Fitting a minibinder to a bacterial DUF2914 domain

A phenylalanine on one of the strands of this bacterial DUF2914 domain-containing protein is the landmark of the site, with a tryptophan two residues along and charged side chains around them. The binder is a 64-residue helical miniprotein. All the structures and binding effects here come from calculation, and only experiments could confirm them.

The target sequence is MIILTGEQMFTIIGSMAIEIDEPIKVGAVFSRGEVRPVWFSWKGRQVKIKETAFTWKSREGRAVILHFSVTDGQGLYEVCYNKESLGWRITKSEEQ

The starting binder is MMTVKDALFLFAKEVIKVIRKYPKNKKKRKKELRKLEKEYKRIIKALGEDDDIEIDFKFVLEED

The predicted pose of the binder on its target:
């Protein structure tokens, strides 16, 4: 059973999180078969990633999509990397 | 009612709260993040397991 607090309910119902689907430029480190984004450019500004909260994977057809939940210290974003097309997209944004 | 993707975004907010709560105590921060990971993996599985979703907290745990 999942129990949501009032704070979690408010976040879900009145969420400032915006669903997005836009290509972005990303500076990333590729090392030992792993990829880690360190900044991205969106809406004419550069967002410097301070923390990656966690990553997760999904599939779209044969394409593996790597999702990164990241913060610049002020907002929370989800950006994703398509391992087939080698492109980056932003899919969620919630700013303070 | 909550989707897996909504739960994952909530998890990200909870992870950030732990990081901000323990900015200097890396040992306690790591322990709390491991607890969160276990809890939310159970929740994700109960919500109906998308077989293509894998959660990885390694970037947070490998800081410093």
């Amino acid at each position: 059973m999942i129990i949501l607090t009032g704070e979690q309910m408010f976040t879900i119902i009145g969420s400032m999180a915006i669903e997005i689907d836009e290509p972005i430029k990303v500076g990333a480190v590729f090392s030992r078969g792993e990829v880690r984004p360190v900044w991205f450019s969106w809406k004419g500004r550069q967002v410097k990633i301070k923390e990656t909260a966690f990553t997760w994977k999904s599939r779209e057809g044969r394409a593996v999509i790597l999702h990164f939940s990241v913060t610049d210290g002020q907002g929370l974003y989800e950006v994703c990397y398509n391992k087939e097309s080698l492109g980056w997209r932003i899919t969620k944004s919630e700013e303070q | 009612m909550m989707t897996v993707k909504d739960a994952l975004f909530l998890f990200a907010k909870e992870v950030i709260k732990v990081i901000r709560k323990y900015p200097k105590n890396k040992k306690k921060r790591k322990k709390e993040l491991r607890k969160l990971e276990k809890e939310y993996k159970r929740i994700i599985k109960a919500l109906g397991e998308d077989d293509d979703i894998e959660i990885d907290f390694k970037f947070v745990l490998e800081e410093d």

The binder's first helix lies across target Phe54, Trp56 and Leu76. A binder loop, residues 52 to 56, pairs with the strand carrying target Thr55 and Lys57, and the third helix covers Phe54 and its neighbours. Replacements always refer to the binder, and each variant is built on the best design so far, the baseline.

Once R20H and Y40D are introduced, the binder is predicted to be neither tighter nor weaker. Its Arg20 only grazes target Gly73, and His20 holds no contact. Position 40, in the second helix, stays clear of the target with either residue. The baseline stands.

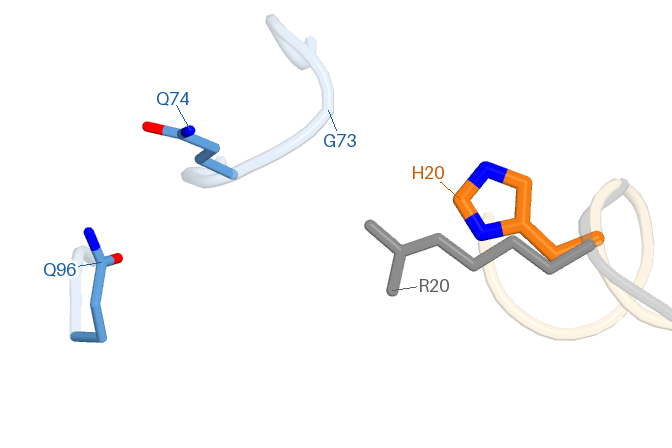
R20H near target Gly73 and Gln74, with the old side chain gray, the new one orange and target residues blue. These views use one predicted model apiece and draw its polar contacts as dashes; a bond that most other predictions lack is treated as absent in the text.

The variant with K13L, F57E and E63Y is a predicted regression. Leu13 keeps the packing on target Leu76 but cannot form lysine's salt bridge to Glu94, and Glu57 abandons target Phe54. Binder Tyr63 reaches Glu51 and Thr52, but the pose shifts. Trading a ring for a charge beside Phe54 is one plausible cost.

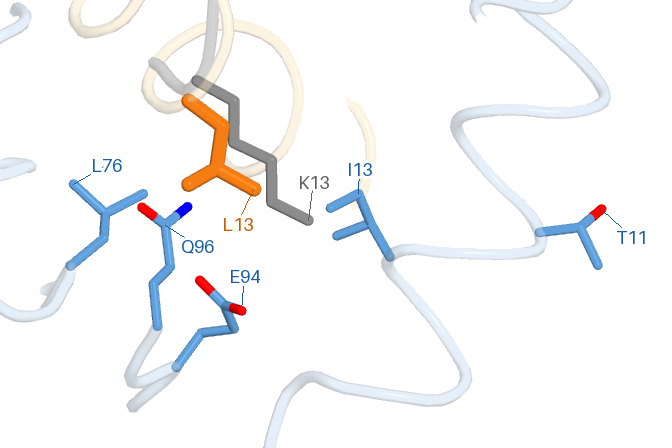
K13L beside target Leu76 and Glu94.

Together, E14Y, I16N and E54Y weaken predicted affinity. Position 14 makes no steady contact either way, and Tyr54 keeps glutamate's backbone bond and packing with target Lys57. The visible loss is at binder position 16, where polar asparagine still touches target Thr71 but lets go of Ala53.

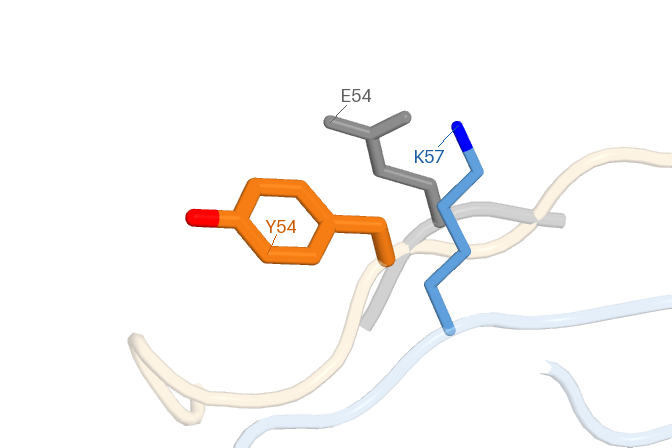
E54Y against target Lys57.

Combining L8A, D52P and F57N seems to hurt binding in the model. Ala8 still meets target Phe54 and Trp56, though with much less side chain. Pro52 loses target Arg59, and Asn57 leaves Phe54. Thinner cover over the target's rings may be the problem.

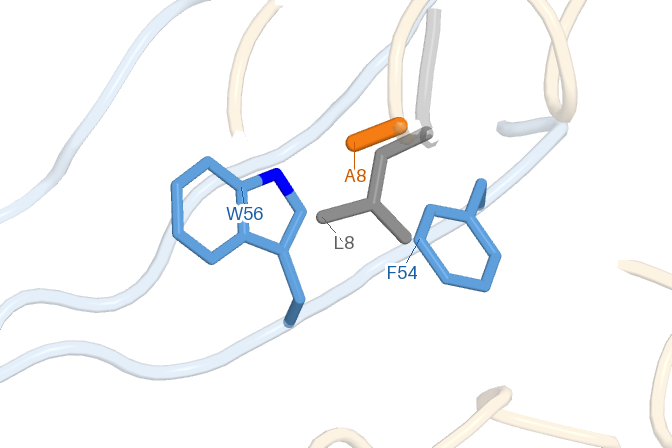
L8A over target Phe54 and Trp56.

With L8V, A12K, R20T and E54R, predicted affinity declines steeply. No reliable pose emerges, so there are no new contacts to read. Binder Ala12 normally sits against target Phe54 and Leu76, where a long, charged lysine would probably fit badly, but any of the four could contribute.

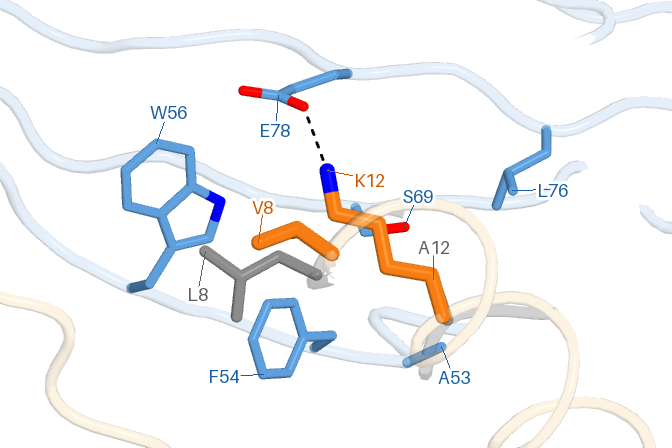
A12K and L8V, with target Phe54, Trp56 and Leu76.

F9W on its own is likely to benefit binding. In the first helix, Phe9 lies on target Ala17, Leu76, Lys92 and Glu94. Tryptophan keeps these, extends to Tyr77, Glu78 and Ser93, and hydrogen bonds to Glu94. The broader ring and its NH apparently suit this partly polar patch, even though binder Asp6 loses its salt bridge to Lys92. This becomes the baseline.

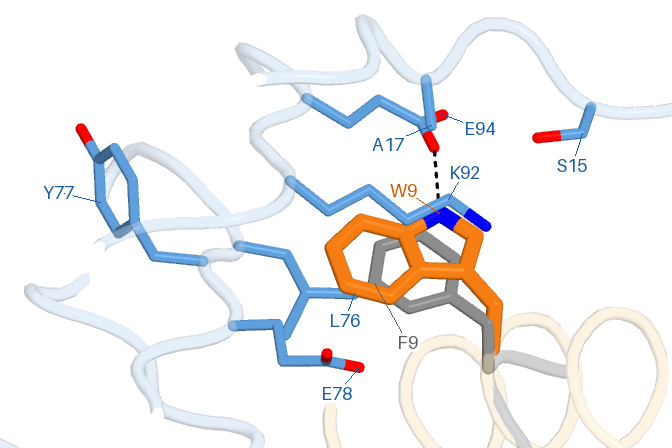
F9W among target Ala17, Leu76, Tyr77, Glu78, Lys92 and Glu94.

Once A12V and I55M are added, the modelled binder is weaker. Val12 keeps target Phe54 and Leu76 and adds Ser69, while Met55 packs on Phe54, which isoleucine only brushes. These extra contacts do not explain the loss, though a branched side chain may crowd position 12.

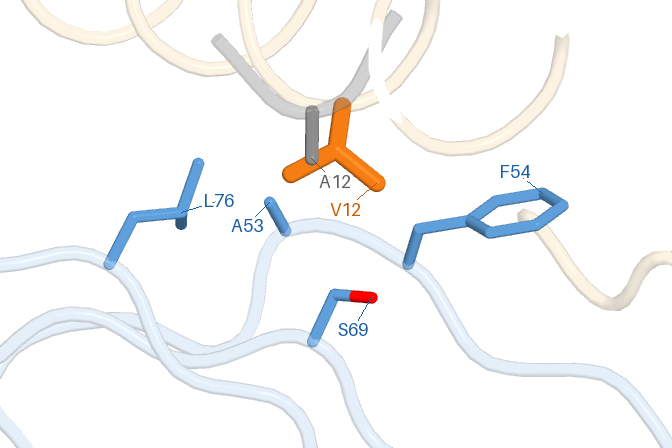
A12V between target Phe54, Ser69 and Leu76.

The combination of L8M, K13Y and I53E is a large predicted step back. Met8 keeps the same aromatic partners. Tyr13 retains packing but forfeits the salt bridge to target Glu94, and binder Trp9 loses its hydrogen bond to that residue too. In the loop, Glu53 leaves target Trp56 for Ser58, removing a hydrophobic contact.

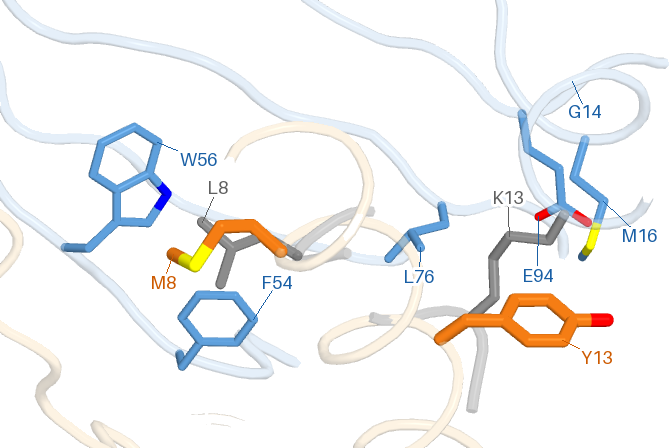
K13Y and L8M, with target Leu76, Glu94, Phe54 and Trp56.

Making W9F, R20K and D56E lowers computed affinity. Phe9 gives up target Ser93 and the hydrogen bond to Glu94, consistent with the earlier result at this position. Lys20 loses a bond to the Gly73 backbone. Binder Glu56 gains a salt bridge to target Lys57, but the pose shifts and the loop's backbone bonds to Thr55 and Lys57 disappear.

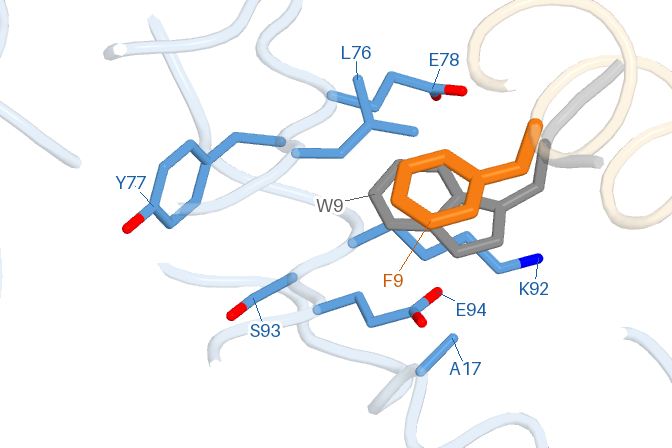
W9F beside target Leu76, Ser93 and Glu94.

I43V, E54D and E62D seem not to matter for predicted binding. Binder position 43 lies away from the interface. Asp54 sheds the packing on target Lys57 but keeps the backbone bond, and Asp62 loses both a salt bridge to Arg36 and an unfavourable approach to Glu34. The baseline is unchanged.

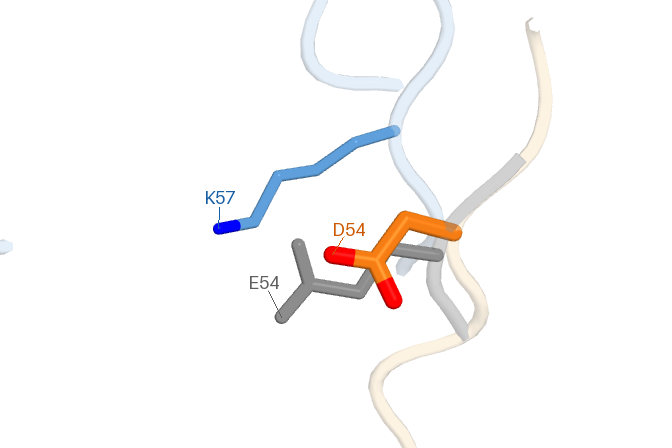
E54D next to target Lys57.

For L10G, K13R and V15I, computed affinity again stays level with the baseline. Gly10 just brushes target Ile12, Arg13 preserves the Glu94 salt bridge without lysine's packing, and Ile15 adds Phe54 to its contact with Ala53. None is carried forward.

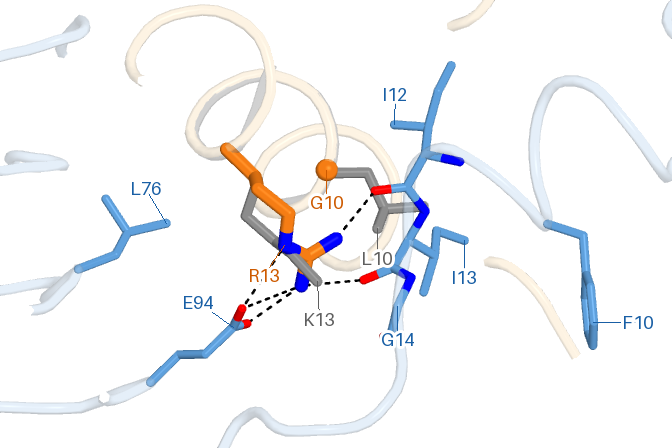
K13R and L10G near target Ile12, Leu76 and Glu94.

I19R with E54W is expected to benefit binding greatly. Where binder Ile19 merely packs against target Glu51, arginine forms a salt bridge and also hydrogen bonds to the Thr52 backbone. Binder Trp54 keeps the strand pairing and spreads along target Lys57, Ser58 and Arg59, whose long basic side chains offer a good surface for a ring. Either could drive the gain, and both enter the baseline.

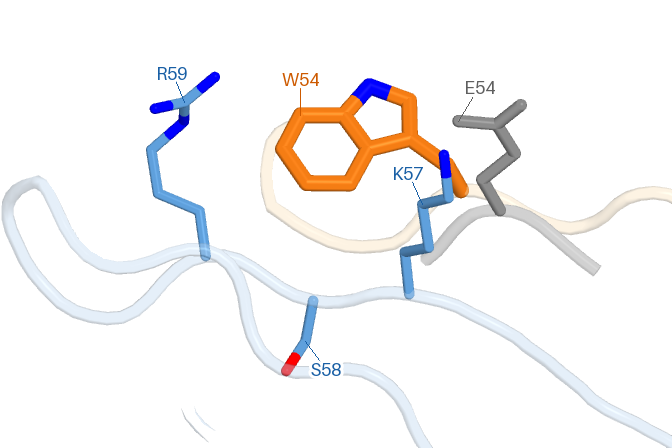
E54W along target Lys57, Ser58 and Arg59.

Once E14D, I16L, D52N and E62K go in, the predicted binder is tighter. Positions 14 and 62 make no steady contact before or after. Leu16 has the same target partners as isoleucine, Glu51, Ala53 and Thr71, and Asn52 keeps the backbone bond to Arg59 while losing its packing. Binder Phe59 settles onto Phe54 and Thr55, but the contacts reveal no clear cause. All four are kept.

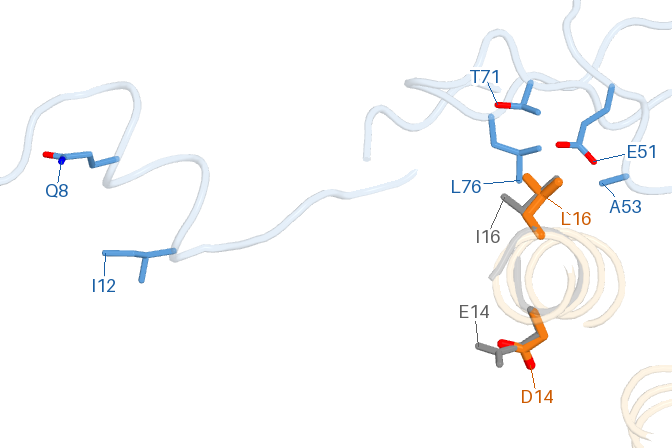
I16L and E14D, with target Glu51, Ala53, Thr71 and Ile12.

The pair L8M and L16F brings a large predicted regression. Met8 again touches target Phe54 and Trp56. Phe16 adds Thr52, Val70 and Leu76, yet binder Ile55 and Phe57 both come off Phe54. The ring may be too bulky here, although methionine has now appeared in two large losses.

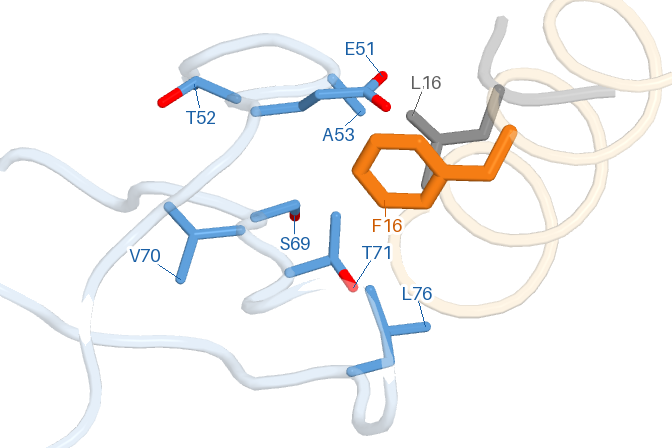
L16F among target Glu51, Thr52, Ala53, Val70, Thr71 and Leu76.

Introducing R19N, R20H and I53L reduces modelled affinity. Asn19 manages a hydrogen bond to target Glu51, but the salt bridge and the bond to Thr52 are gone. Leu53 keeps Trp56 and adds Ser58, and His20 drops only glancing contacts. Since R20H appeared earlier in a neutral variant, losing Arg19 is the likeliest cause.

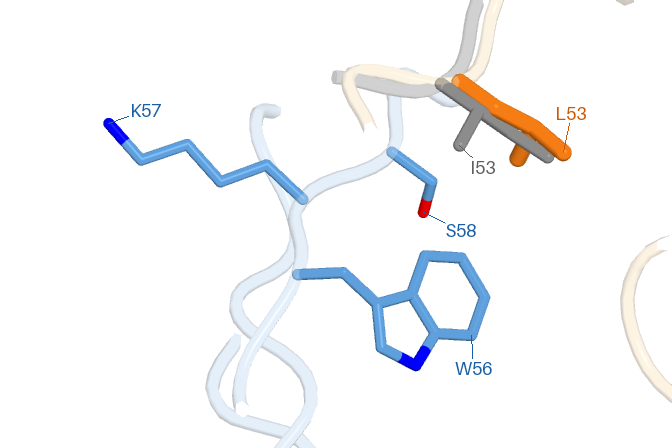
I53L beside target Trp56 and Ser58.

K5Y, K13N and F59M appear to make no difference to computed binding. Tyr5 packs on target Trp56 as lysine does, and Met59 keeps Phe54 and Thr55 but loses Thr52. Asn13 exchanges Glu94 for packing on Leu76 and a hydrogen bond to Gln96, so that salt bridge seems dispensable. The baseline stays.

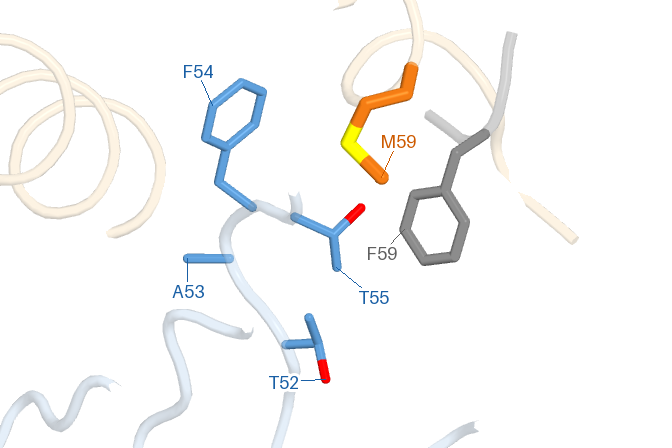
F59M by target Thr52, Phe54 and Thr55.

With W9E, A12G and R19A, predicted affinity falls far below the baseline, and the complex cannot be modelled with confidence. Glutamate would replace the binder's broad ring with a negative charge near target Glu78 and Glu94. Alanine cannot bridge to Glu51, and glycine tends to loosen a helix. Their shares cannot be separated.

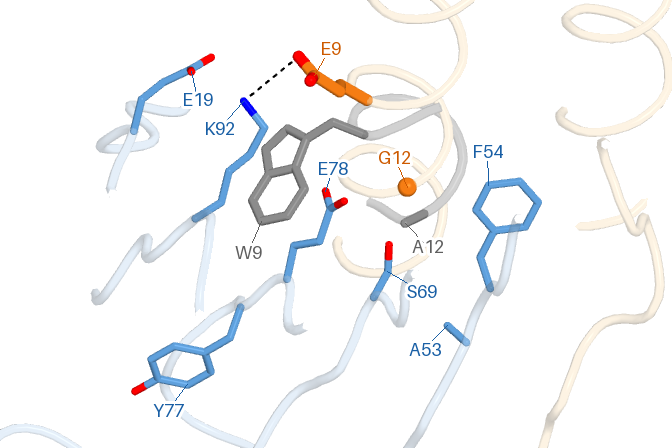
W9E and A12G, with target Glu78, Lys92, Phe54 and Ser69.

K5R, I53Y and F59W together are likely to favour binding. Arg5 leaves target Trp56 to form salt bridges with Glu19 and Glu78, at the price of approaching Lys92. Tyr53 covers Trp56 and adds Ser58, while Trp59 adds Ala53 to the contacts with Thr52, Phe54 and Thr55. Charge pairing and wider rings may both help, and all three join the baseline.

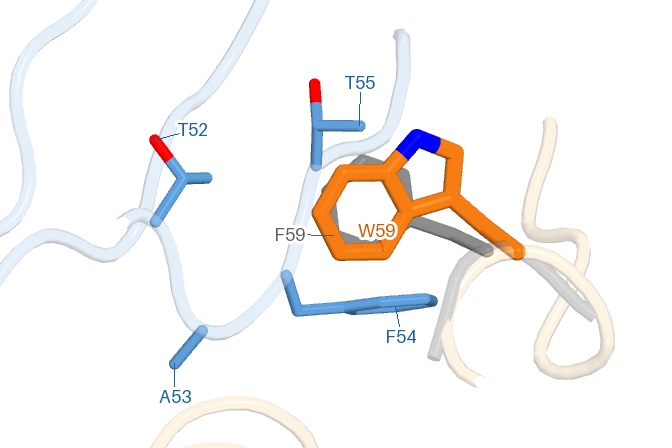
F59W over target Thr52, Ala53, Phe54 and Thr55.

Once R5Y, D6E, L8Q and K13R are introduced, the binder is predicted to be much weaker. Tyr5 returns to target Trp56 and loses both salt bridges, and Glu6 loses the one Asp6 has regained with Lys92. Gln8 puts a polar amide against Phe54 and Trp56, while Arg13 keeps Glu94 but leaves Leu76. Lost charge pairs and a poorer match to the rings probably add up.

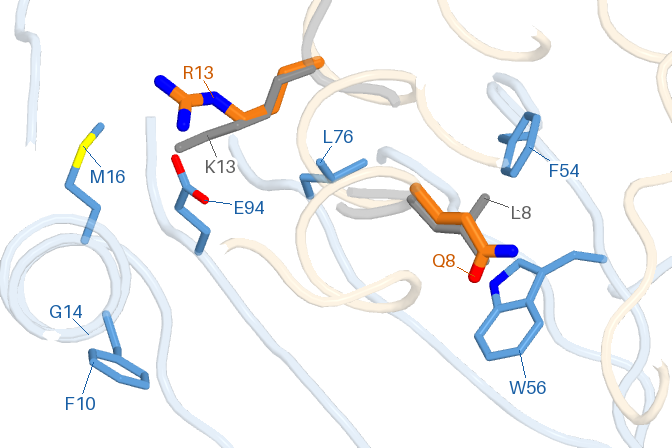
K13R and L8Q, with target Leu76, Glu94, Phe54 and Trp56.

The best design therefore carries K5R, F9W, E14D, I16L, I19R, D52N, I53Y, E54W, F59W and E62K. It has a confidently modelled interface and is predicted to bind far better than the start.

Its sequence is MMTVRDALWLFAKDVLKVRRKYPKNKKKRKKELRKLEKEYKRIIKALGEDDNYWIDFKWVLKED

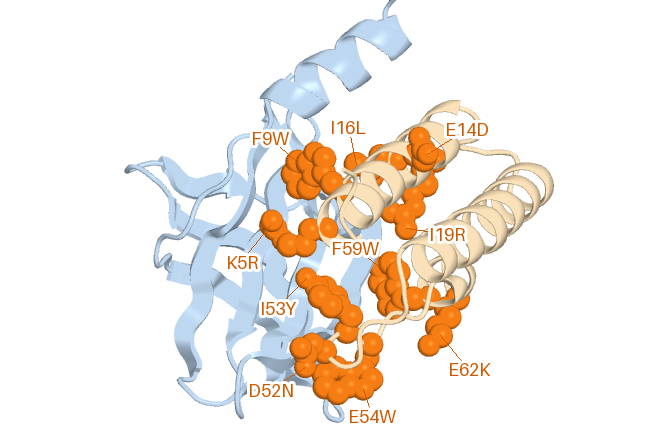
The final complex, with the target pale blue, the binder pale orange and side chains that differ from the start as orange spheres.

For this target, the predictions favour hydrophobic cover over Phe54 and Trp56, supplied by binder Leu8, Phe11, Tyr53, Ile55, Phe57, Trp59 and Val60. They favour tryptophan at binder position 9, spanning target Leu76 to Glu94, the only gain traced to a single replacement. The binder loop does best when it keeps its backbone pairing with target Lys57 and Arg59 and lays Trp54 along them. At the edges, arginines at binder positions 19 and 5 complement target Glu51 and the Glu19 and Glu78 pair, while position 13 tolerates more than one polar residue.

The predictions also favour keeping binder position 12 as alanine and position 16 a medium-sized aliphatic residue. Every variant that replaces Leu8 or Ala12, or makes Phe57 polar, fares worse, although none tests these changes alone. Such replacements are best avoided, as is added bulk that wins local contacts while other binder residues slip off target Phe54.